The starting design was a 73-residue minibinder that lay with two of its helices against a largely helical face of its target, a type II toxin-antitoxin system RelE/ParE family toxin from Gemmatimonadaceae. All structures and binding outcomes described here were computed, not measured.

Target sequence: MIEIRWTEHAFENLRGIHAQIALSSPAVAREVAARLWESVGQLRHFPDSGRMVPERRAPDLRELVLPPYRLVYRRHEAVVEILTVFHGTMRFPRRLPGEAR

Starting binder sequence: DLVPRFERDLRAQLLRQVARVRRAKARGEGRVPITSAEKAAVAFFVFVIGEENWTPEERQAVAEMREAIRQQQ

Backbone model:
């Protein structure tokens, strides 16, 4: 069974997305967070369903495009590691969690 | 309906994390290390699941996780 691991950074991203929306609608914030969470959960069964990140040409680096968000994960043999979640209008992060400098 | 499933997952995650801490303490480990991801997960649970909706077990789990985090400093 594929294990899903959320990084600290990705949890902080998800919390921030929820918090921003909750200023206007707590119910919508919960629904958006739940949708992102469930889409990540599907990676247990379909770990290769994300597309290769176009800004990188690394075969283990994939993303789910969940408008308006992009969710980037790294595919290991038995683990999917959630690296970052960001609004698709933002620049792709220059450095991902766990990358050397 | 995705929201109840999402909330069930967050609650289950909290209980798994505190169970790890409890098992380590039962083995005699003093300060149990809490990973940055675990800390962020507890903060996310607290933020999303309002305190008025915590079960007594979840209230105790949050208190134990907060104490373990505090002891790392």
């Amino acid at each position: 069974m594929i294990e899903i691991r959320w990084t600290e950074h990705a949890f902080e991203n998800l919390r921030g997305i929820h918090a921003q929306i909750a200023l206007s609608s707590p119910a919508v914030a919960r629904e958006v967070a739940a949708r992102l969470w469930e889409s990540v959960g599907q990676l247990r069964h379909f770990p290769d369903s994300g597309r290769m990140v176009p800004e990188r040409r690394a075969p283990d680096l994939r993303e789910l495009v969940l408008p308006p968000y992009r969710l980037v994960y790294r595919r290991h043999e038995a683990v999917v590691e959630i690296l970052t979640v960001f609004h698709g209008t933002m620049r792709f992060p220059r450095r991902l969690p766990g990358e050397a400098r | 309906d995705l929201v109840p499933r999402f909330e069930r997952d967050l609650r289950a995650q909290l209980l798994r994390q505190v169970a790890r801490v409890r098992r380590a303490k039962a083995r005699g480990e003093g300060r149990v290390p809490i990973t940055s991801a675990e800390k962020a997960a507890v903060a996310f649970f607290v933020f999303v699941i309002g305190e008025e909706n915590w079960t007594p077990e979840e209230r105790q789990a949050v208190a134990e996780m907060r104490e373990a985090i505090r002891q790392q400093q």

On the binder's first helix, Leu2, Val3, Arg5, Phe6, Asp9 and Leu10 covered the target from Arg30 to Glu38, the last three gathering around target Trp37. On the second helix, Ser36, Ala40, Ala41, Phe44, Phe47 and Val48 followed the target from Glu8 to Ala19. Each candidate was built on and compared with the current lead, initially this design. Residues below belong to the binder unless marked as the target's.

The first candidate, Lys39→Arg, changed a second-helix residue with no persistent target contact. Predicted binding was unchanged, and lysine stayed. Arginine formed no lasting contact either, which probably explains why exchanging these positive side chains mattered little.

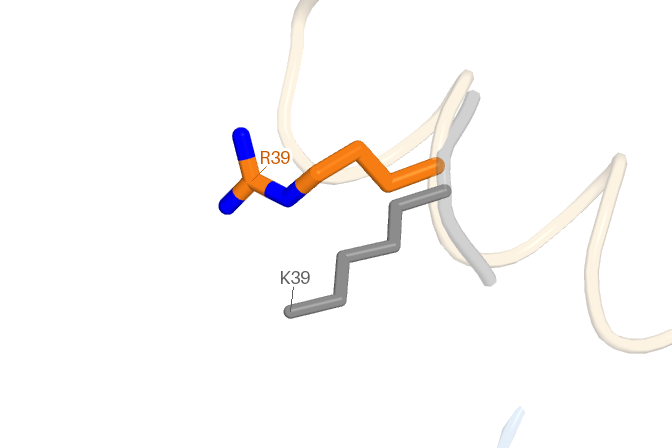
Lys39→Arg is shown with the old side chain gray and the new one orange; target residues, blue in close-ups, are too distant to appear here. The close-ups each come from a single predicted structure, whose polar contacts are dashed; the text goes by what most predictions agree on, which may be fewer bonds.

Arg5→Lys + Asp9→Leu replaced an arginine salt-bridged to target Glu38 and an aspartate that rested against target Trp37 and hydrogen-bonded to it. The pair was predicted to destabilize the complex severely and was dropped. The binder could not be placed reliably, so its new contacts are unknown. Leucine's side chain cannot accept a hydrogen bond from tryptophan, a plausible cost, though the substitutions were not separated.

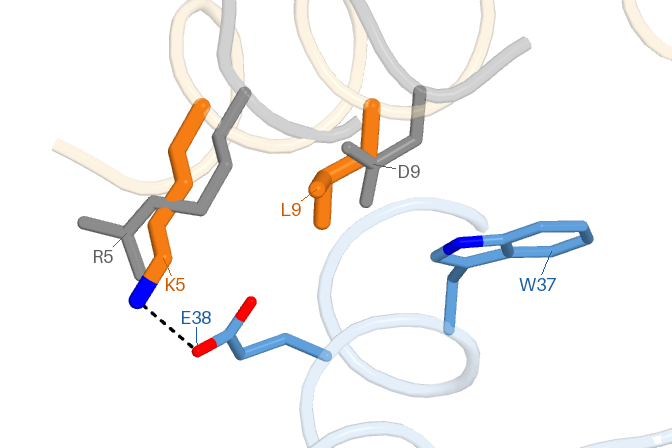
Arg5→Lys + Asp9→Leu is shown with target Trp37 and Glu38.

Leu10→Tyr altered another neighbor of target Trp37. Predicted affinity decreased sharply, and leucine was retained. No trustworthy binding arrangement emerged; the space beside the tryptophan may not accommodate a larger, rigid ring with a polar tip.

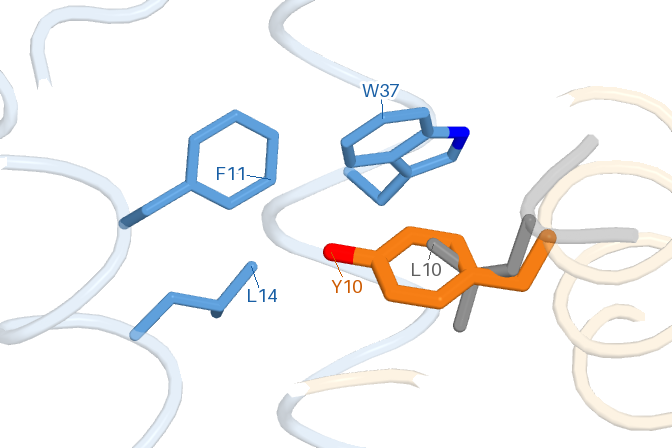
Leu10→Tyr is shown with target Phe11, Leu14 and Trp37.

In Ala40→Gly + Phe44→Leu, the alanine had touched target Glu8 and Phe11, and the phenylalanine target Phe11, Leu14 and Arg15. The combination was predicted to be tolerated but did not displace the current lead. Glycine only grazed its neighbors, while leucine kept the ring's partners, suggesting that an aliphatic side chain can also cover this hydrophobic patch.

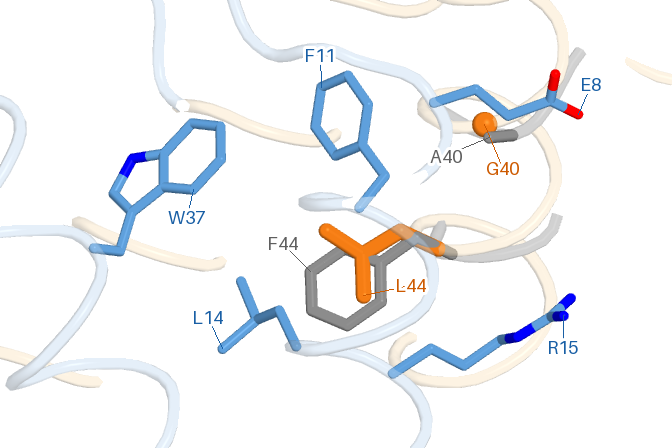
Ala40→Gly + Phe44→Leu is shown with target Glu8, Phe11, Leu14 and Arg15.

Asp9→Tyr + Val48→Arg changed the hydrogen-bond partner of target Trp37 and a second-helix valine lying against target His18. The calculation strongly disfavored this candidate, and it was discarded. Without a dependable model of the complex, the cause is uncertain: losing the aspartate, or putting a long, charged residue in a compact nonpolar one's place, could each be responsible.

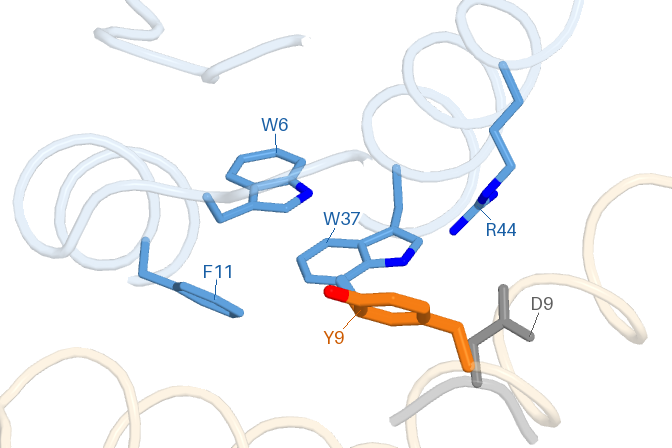
Asp9→Tyr is shown with target Trp6, Phe11, Trp37 and Arg44.

Next came Leu2→Gln + Leu10→Thr. Leu2 had leaned on target Arg35 and Glu38, and Leu10 on target Trp37. Predicted binding was greatly reduced, so both leucines stayed. The binder's placement was again uncertain. A smaller, more polar threonine might cover the tryptophan poorly, although this pair alone cannot assign blame.

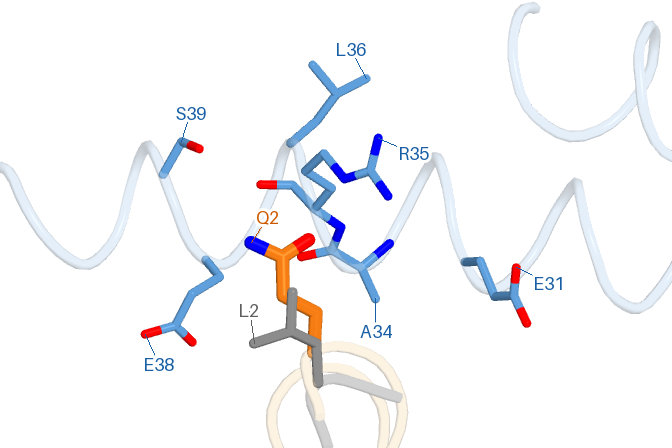
Leu2→Gln, laid onto the earlier design's pose, is shown with target Ala34, Arg35 and Glu38.

Ser36→Ala + Phe44→Leu replaced a serine touching target Glu8 and the ring over target Phe11, Leu14 and Arg15. The pair was predicted to stabilize the complex and became the current lead. Both new residues kept the old partners, so the contacts do not explain the gain. Alanine's preference for helices or a better leucine fit may have helped. Leu44 had earlier been part of a neutral pair, but neither substitution was tested alone.

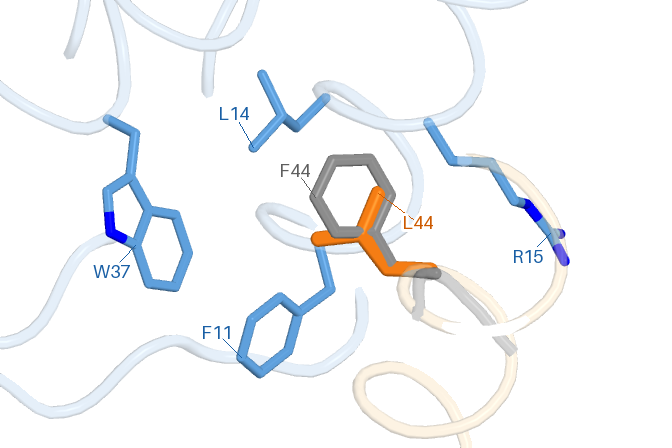
Phe44→Leu is shown with target Phe11, Leu14, Arg15 and Trp37.

Gln13→Ile changed a first-helix residue that only brushed target Phe11 and Trp37. Predicted affinity held steady, and glutamine remained. Isoleucine did settle against target Trp37, but extra nonpolar contact with an already well-covered ring apparently added little.

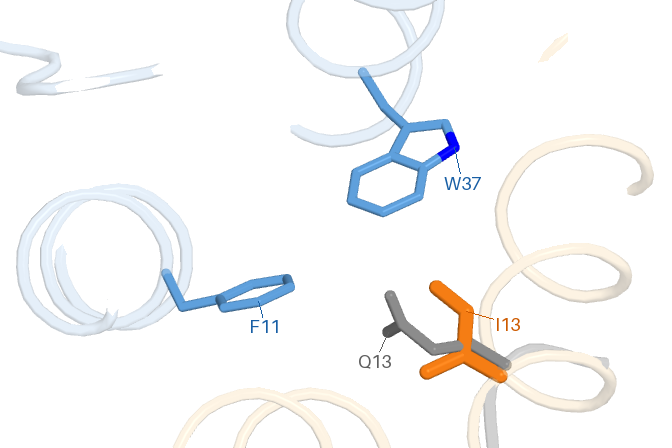
Gln13→Ile is shown with target Phe11 and Trp37.

In Ala36→Lys + Ala37→Ile, the first alanine had contacted target Glu8, while the second skimmed target Trp6, Thr7, Glu8 and Phe11. The calculation neither favored nor disfavored the pair, which was not adopted. Lysine lay against target Glu8 without a salt bridge, and isoleucine reached target Thr7, Glu8 and Phe11. This end of the helix seemed to have room for larger residues without rewarding them.

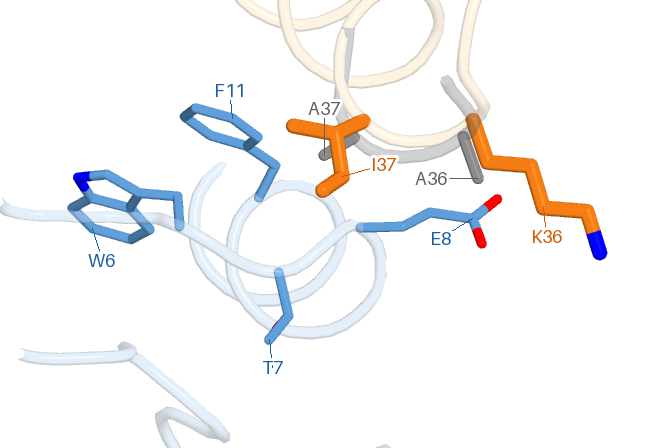
Ala36→Lys + Ala37→Ile is shown with target Trp6, Thr7, Glu8 and Phe11.

Ala36→Arg + Ala40→Asp replaced two alanines beside target Glu8, with Ala40 also touching target Phe11. It was predicted to be highly damaging and was set aside. No reliable complex was obtained. Since position 36 had just accepted a long positive residue, aspartate is the likelier culprit: it would put a negative charge near a glutamate and a nonpolar ring.

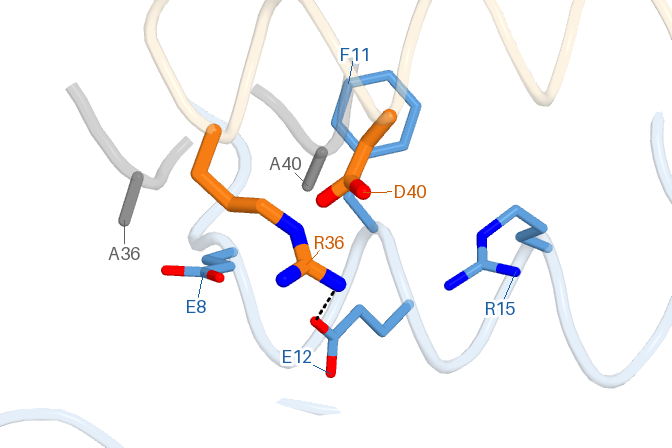
Ala36→Arg + Ala40→Asp is shown with target Glu8, Phe11, Glu12 and Arg15.

Leu2→Val shortened the side chain resting on target Arg35 and Glu38. Predicted binding was essentially unchanged, as was the current lead. Valine contacted target Ala34 and Glu38, and Val3 also reached target Ala34, suggesting that the start of the helix can adjust at little cost.

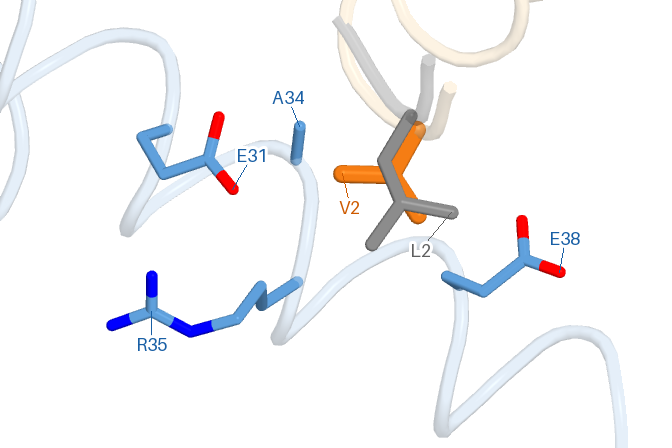
Leu2→Val is shown with target Glu31, Ala34, Arg35 and Glu38.

Phe47→Glu exchanged a second-helix ring lying across target Arg15, His18 and Ala19 for an acidic side chain. Predicted affinity increased, and Glu47 joined Ala36 and Leu44 in the current lead. Glutamate kept those neighbors and added hydrogen bonds to target His18 and the backbone of target Ala19. This partly polar patch probably suits a carboxylate, which can accept hydrogen bonds that phenylalanine's ring could not make.

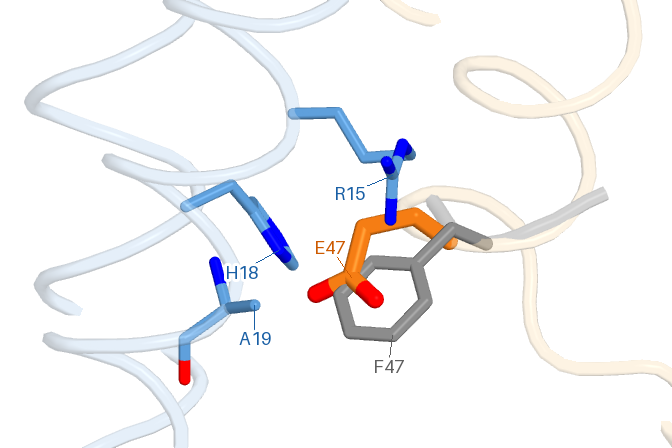
Phe47→Glu is shown with target Arg15, His18 and Ala19.

Ala41→Val enlarged a residue facing target Phe11. Predicted binding was reduced, and alanine was kept. Valine still touched that ring, but Leu10 lost contact with target Trp37, and Asp9 sat near the like-charged target Glu38. Valine branches close to the backbone, a shape that may have nudged the helices out of their preferred fit.

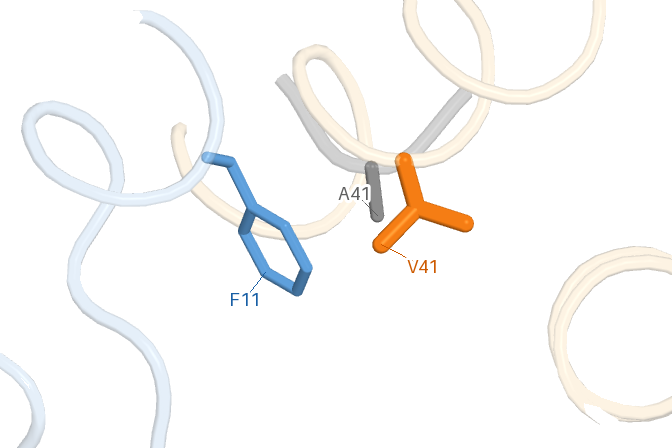
Ala41→Val is shown with target Phe11.

Arg5→His replaced the salt-bridge partner of target Glu38. It was predicted to be tolerated, without a gain to carry forward. Histidine touched and hydrogen-bonded to that glutamate, which also gained a hydrogen bond with the Phe6 backbone, while Asp9's negative charge lay close by. These hydrogen bonds may have compensated for the salt bridge.

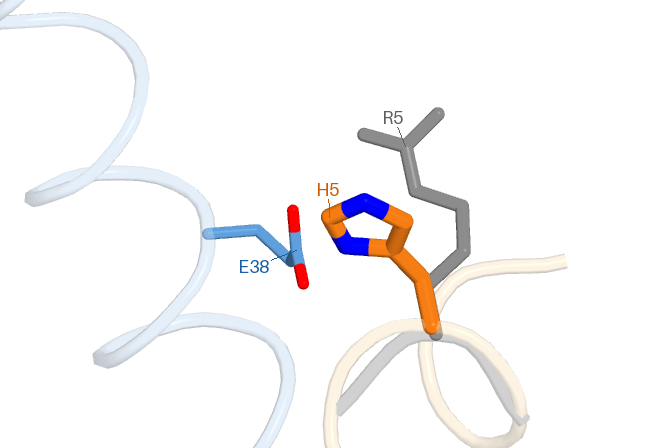
Arg5→His is shown with target Glu38.

Val48→Thr swapped a methyl group for a hydroxyl on the residue against target His18. Predicted affinity decreased steeply, so valine stayed. Threonine made only glancing contact with target His18 and Arg30, Ala40 lost target Glu8, and Leu44 lost target Leu14. Glu47 traded its packing against target Arg15 for a salt bridge, Ala43 met the same arginine, and Asp9 approached target Glu38. Because valine and threonine are similar in shape, nonpolar character here probably helps seat the whole helix.

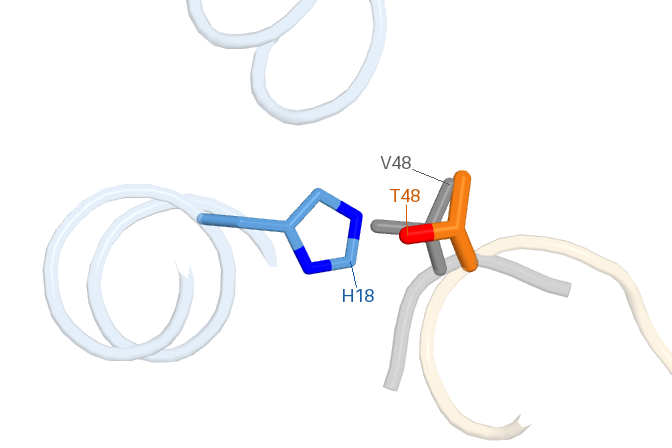
Val48→Thr is shown with target His18.

Leu2→Glu put an acid where leucine had met target Arg35 and Glu38. The calculation showed no real preference, and leucine remained. Glutamate contacted target Ala34 and Glu38, Val3 gained target Ala34, and Asp9 lay near target Glu38. Such tolerance at position 2 suggests that Leu10→Thr was the costlier half of the earlier pair.

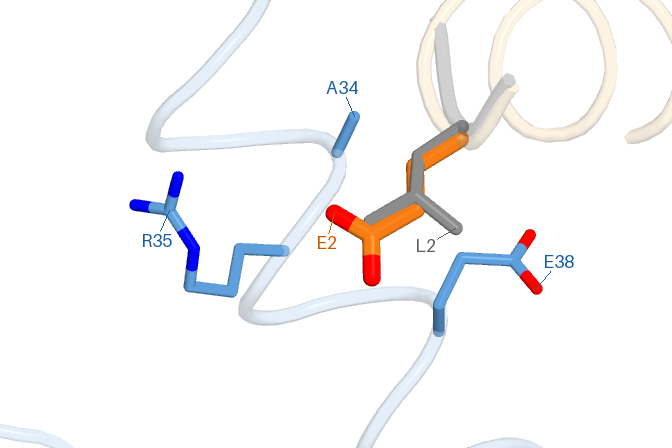
Leu2→Glu is shown with target Ala34, Arg35 and Glu38.

Ala37→Leu + Ala41→Phe enlarged two alanines that both touched target Phe11 in the current lead. Predicted binding stayed about the same, and neither was adopted. Both new residues contacted that ring, and leucine also reached target Thr7. Size alone therefore seems unlikely to explain valine's penalty at position 41, though Leu37 may have offset a cost here.

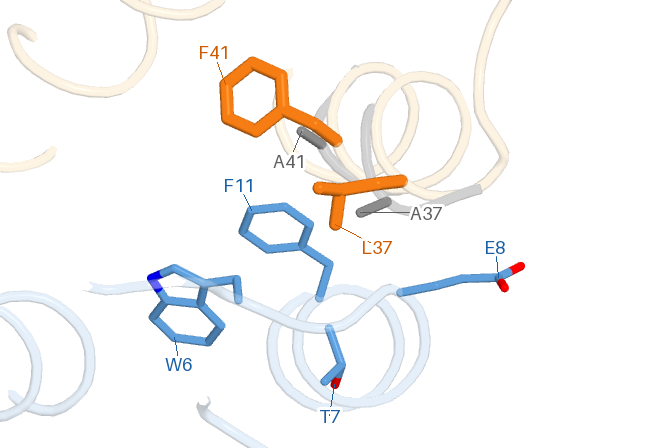
Ala37→Leu + Ala41→Phe is shown with target Trp6, Thr7, Glu8 and Phe11.

Asn53→Gly changed a loop residue with no sustained target contact. It was predicted to be tolerated and left the current lead in place. Glycine did not engage the target either, so any added flexibility apparently mattered little.

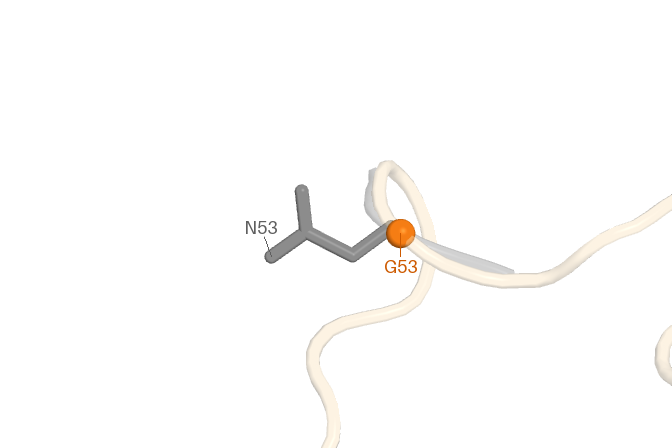
Asn53→Gly is shown with no target residue near enough to draw.

The best design overall carried Ser36→Ala + Phe44→Leu + Phe47→Glu. Its predicted binding was greatly improved over the start, and its interface was modelled with confidence.

Final binder sequence: DLVPRFERDLRAQLLRQVARVRRAKARGEGRVPITAAEKAAVALFVEVIGEENWTPEERQAVAEMREAIRQQQ

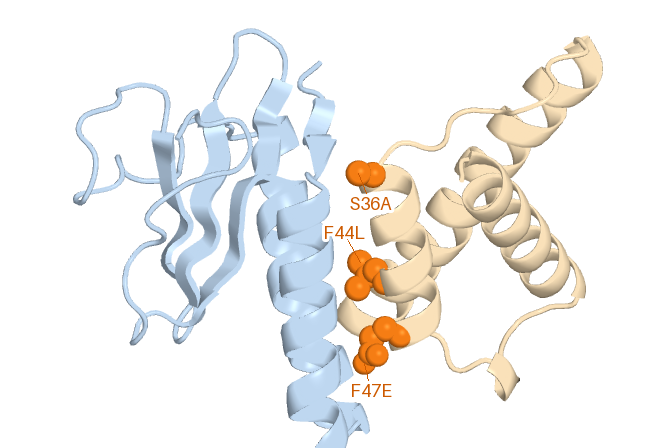
The final complex is shown with the target pale blue, the binder pale orange and the side chains that differ from the start as orange spheres.

The predictions favor a binder that covers target Trp37 and Phe11 with well-fitted, mostly nonpolar side chains. Around target Trp37, that means keeping Leu10, the hydrogen-bonding Asp9 and the aromatic Phe6, although Asp9 was changed only in pairs and Phe6 never. Along target Glu8, Phe11 and Leu14, they favor Ala36 together with Leu44, and a small, uncharged residue at position 40. At target His18, they favor a hydrogen-bonding glutamate at 47 beside a compact, nonpolar valine at 48. Binder positions 2, 5, 13, 37, 39 and 53 each accepted some change without predicted benefit. The calculations argue against tyrosine at 10, valine at 41 and polar residues at 48 and, less directly, against threonine at 10, aspartate at 40 and giving up Asp9.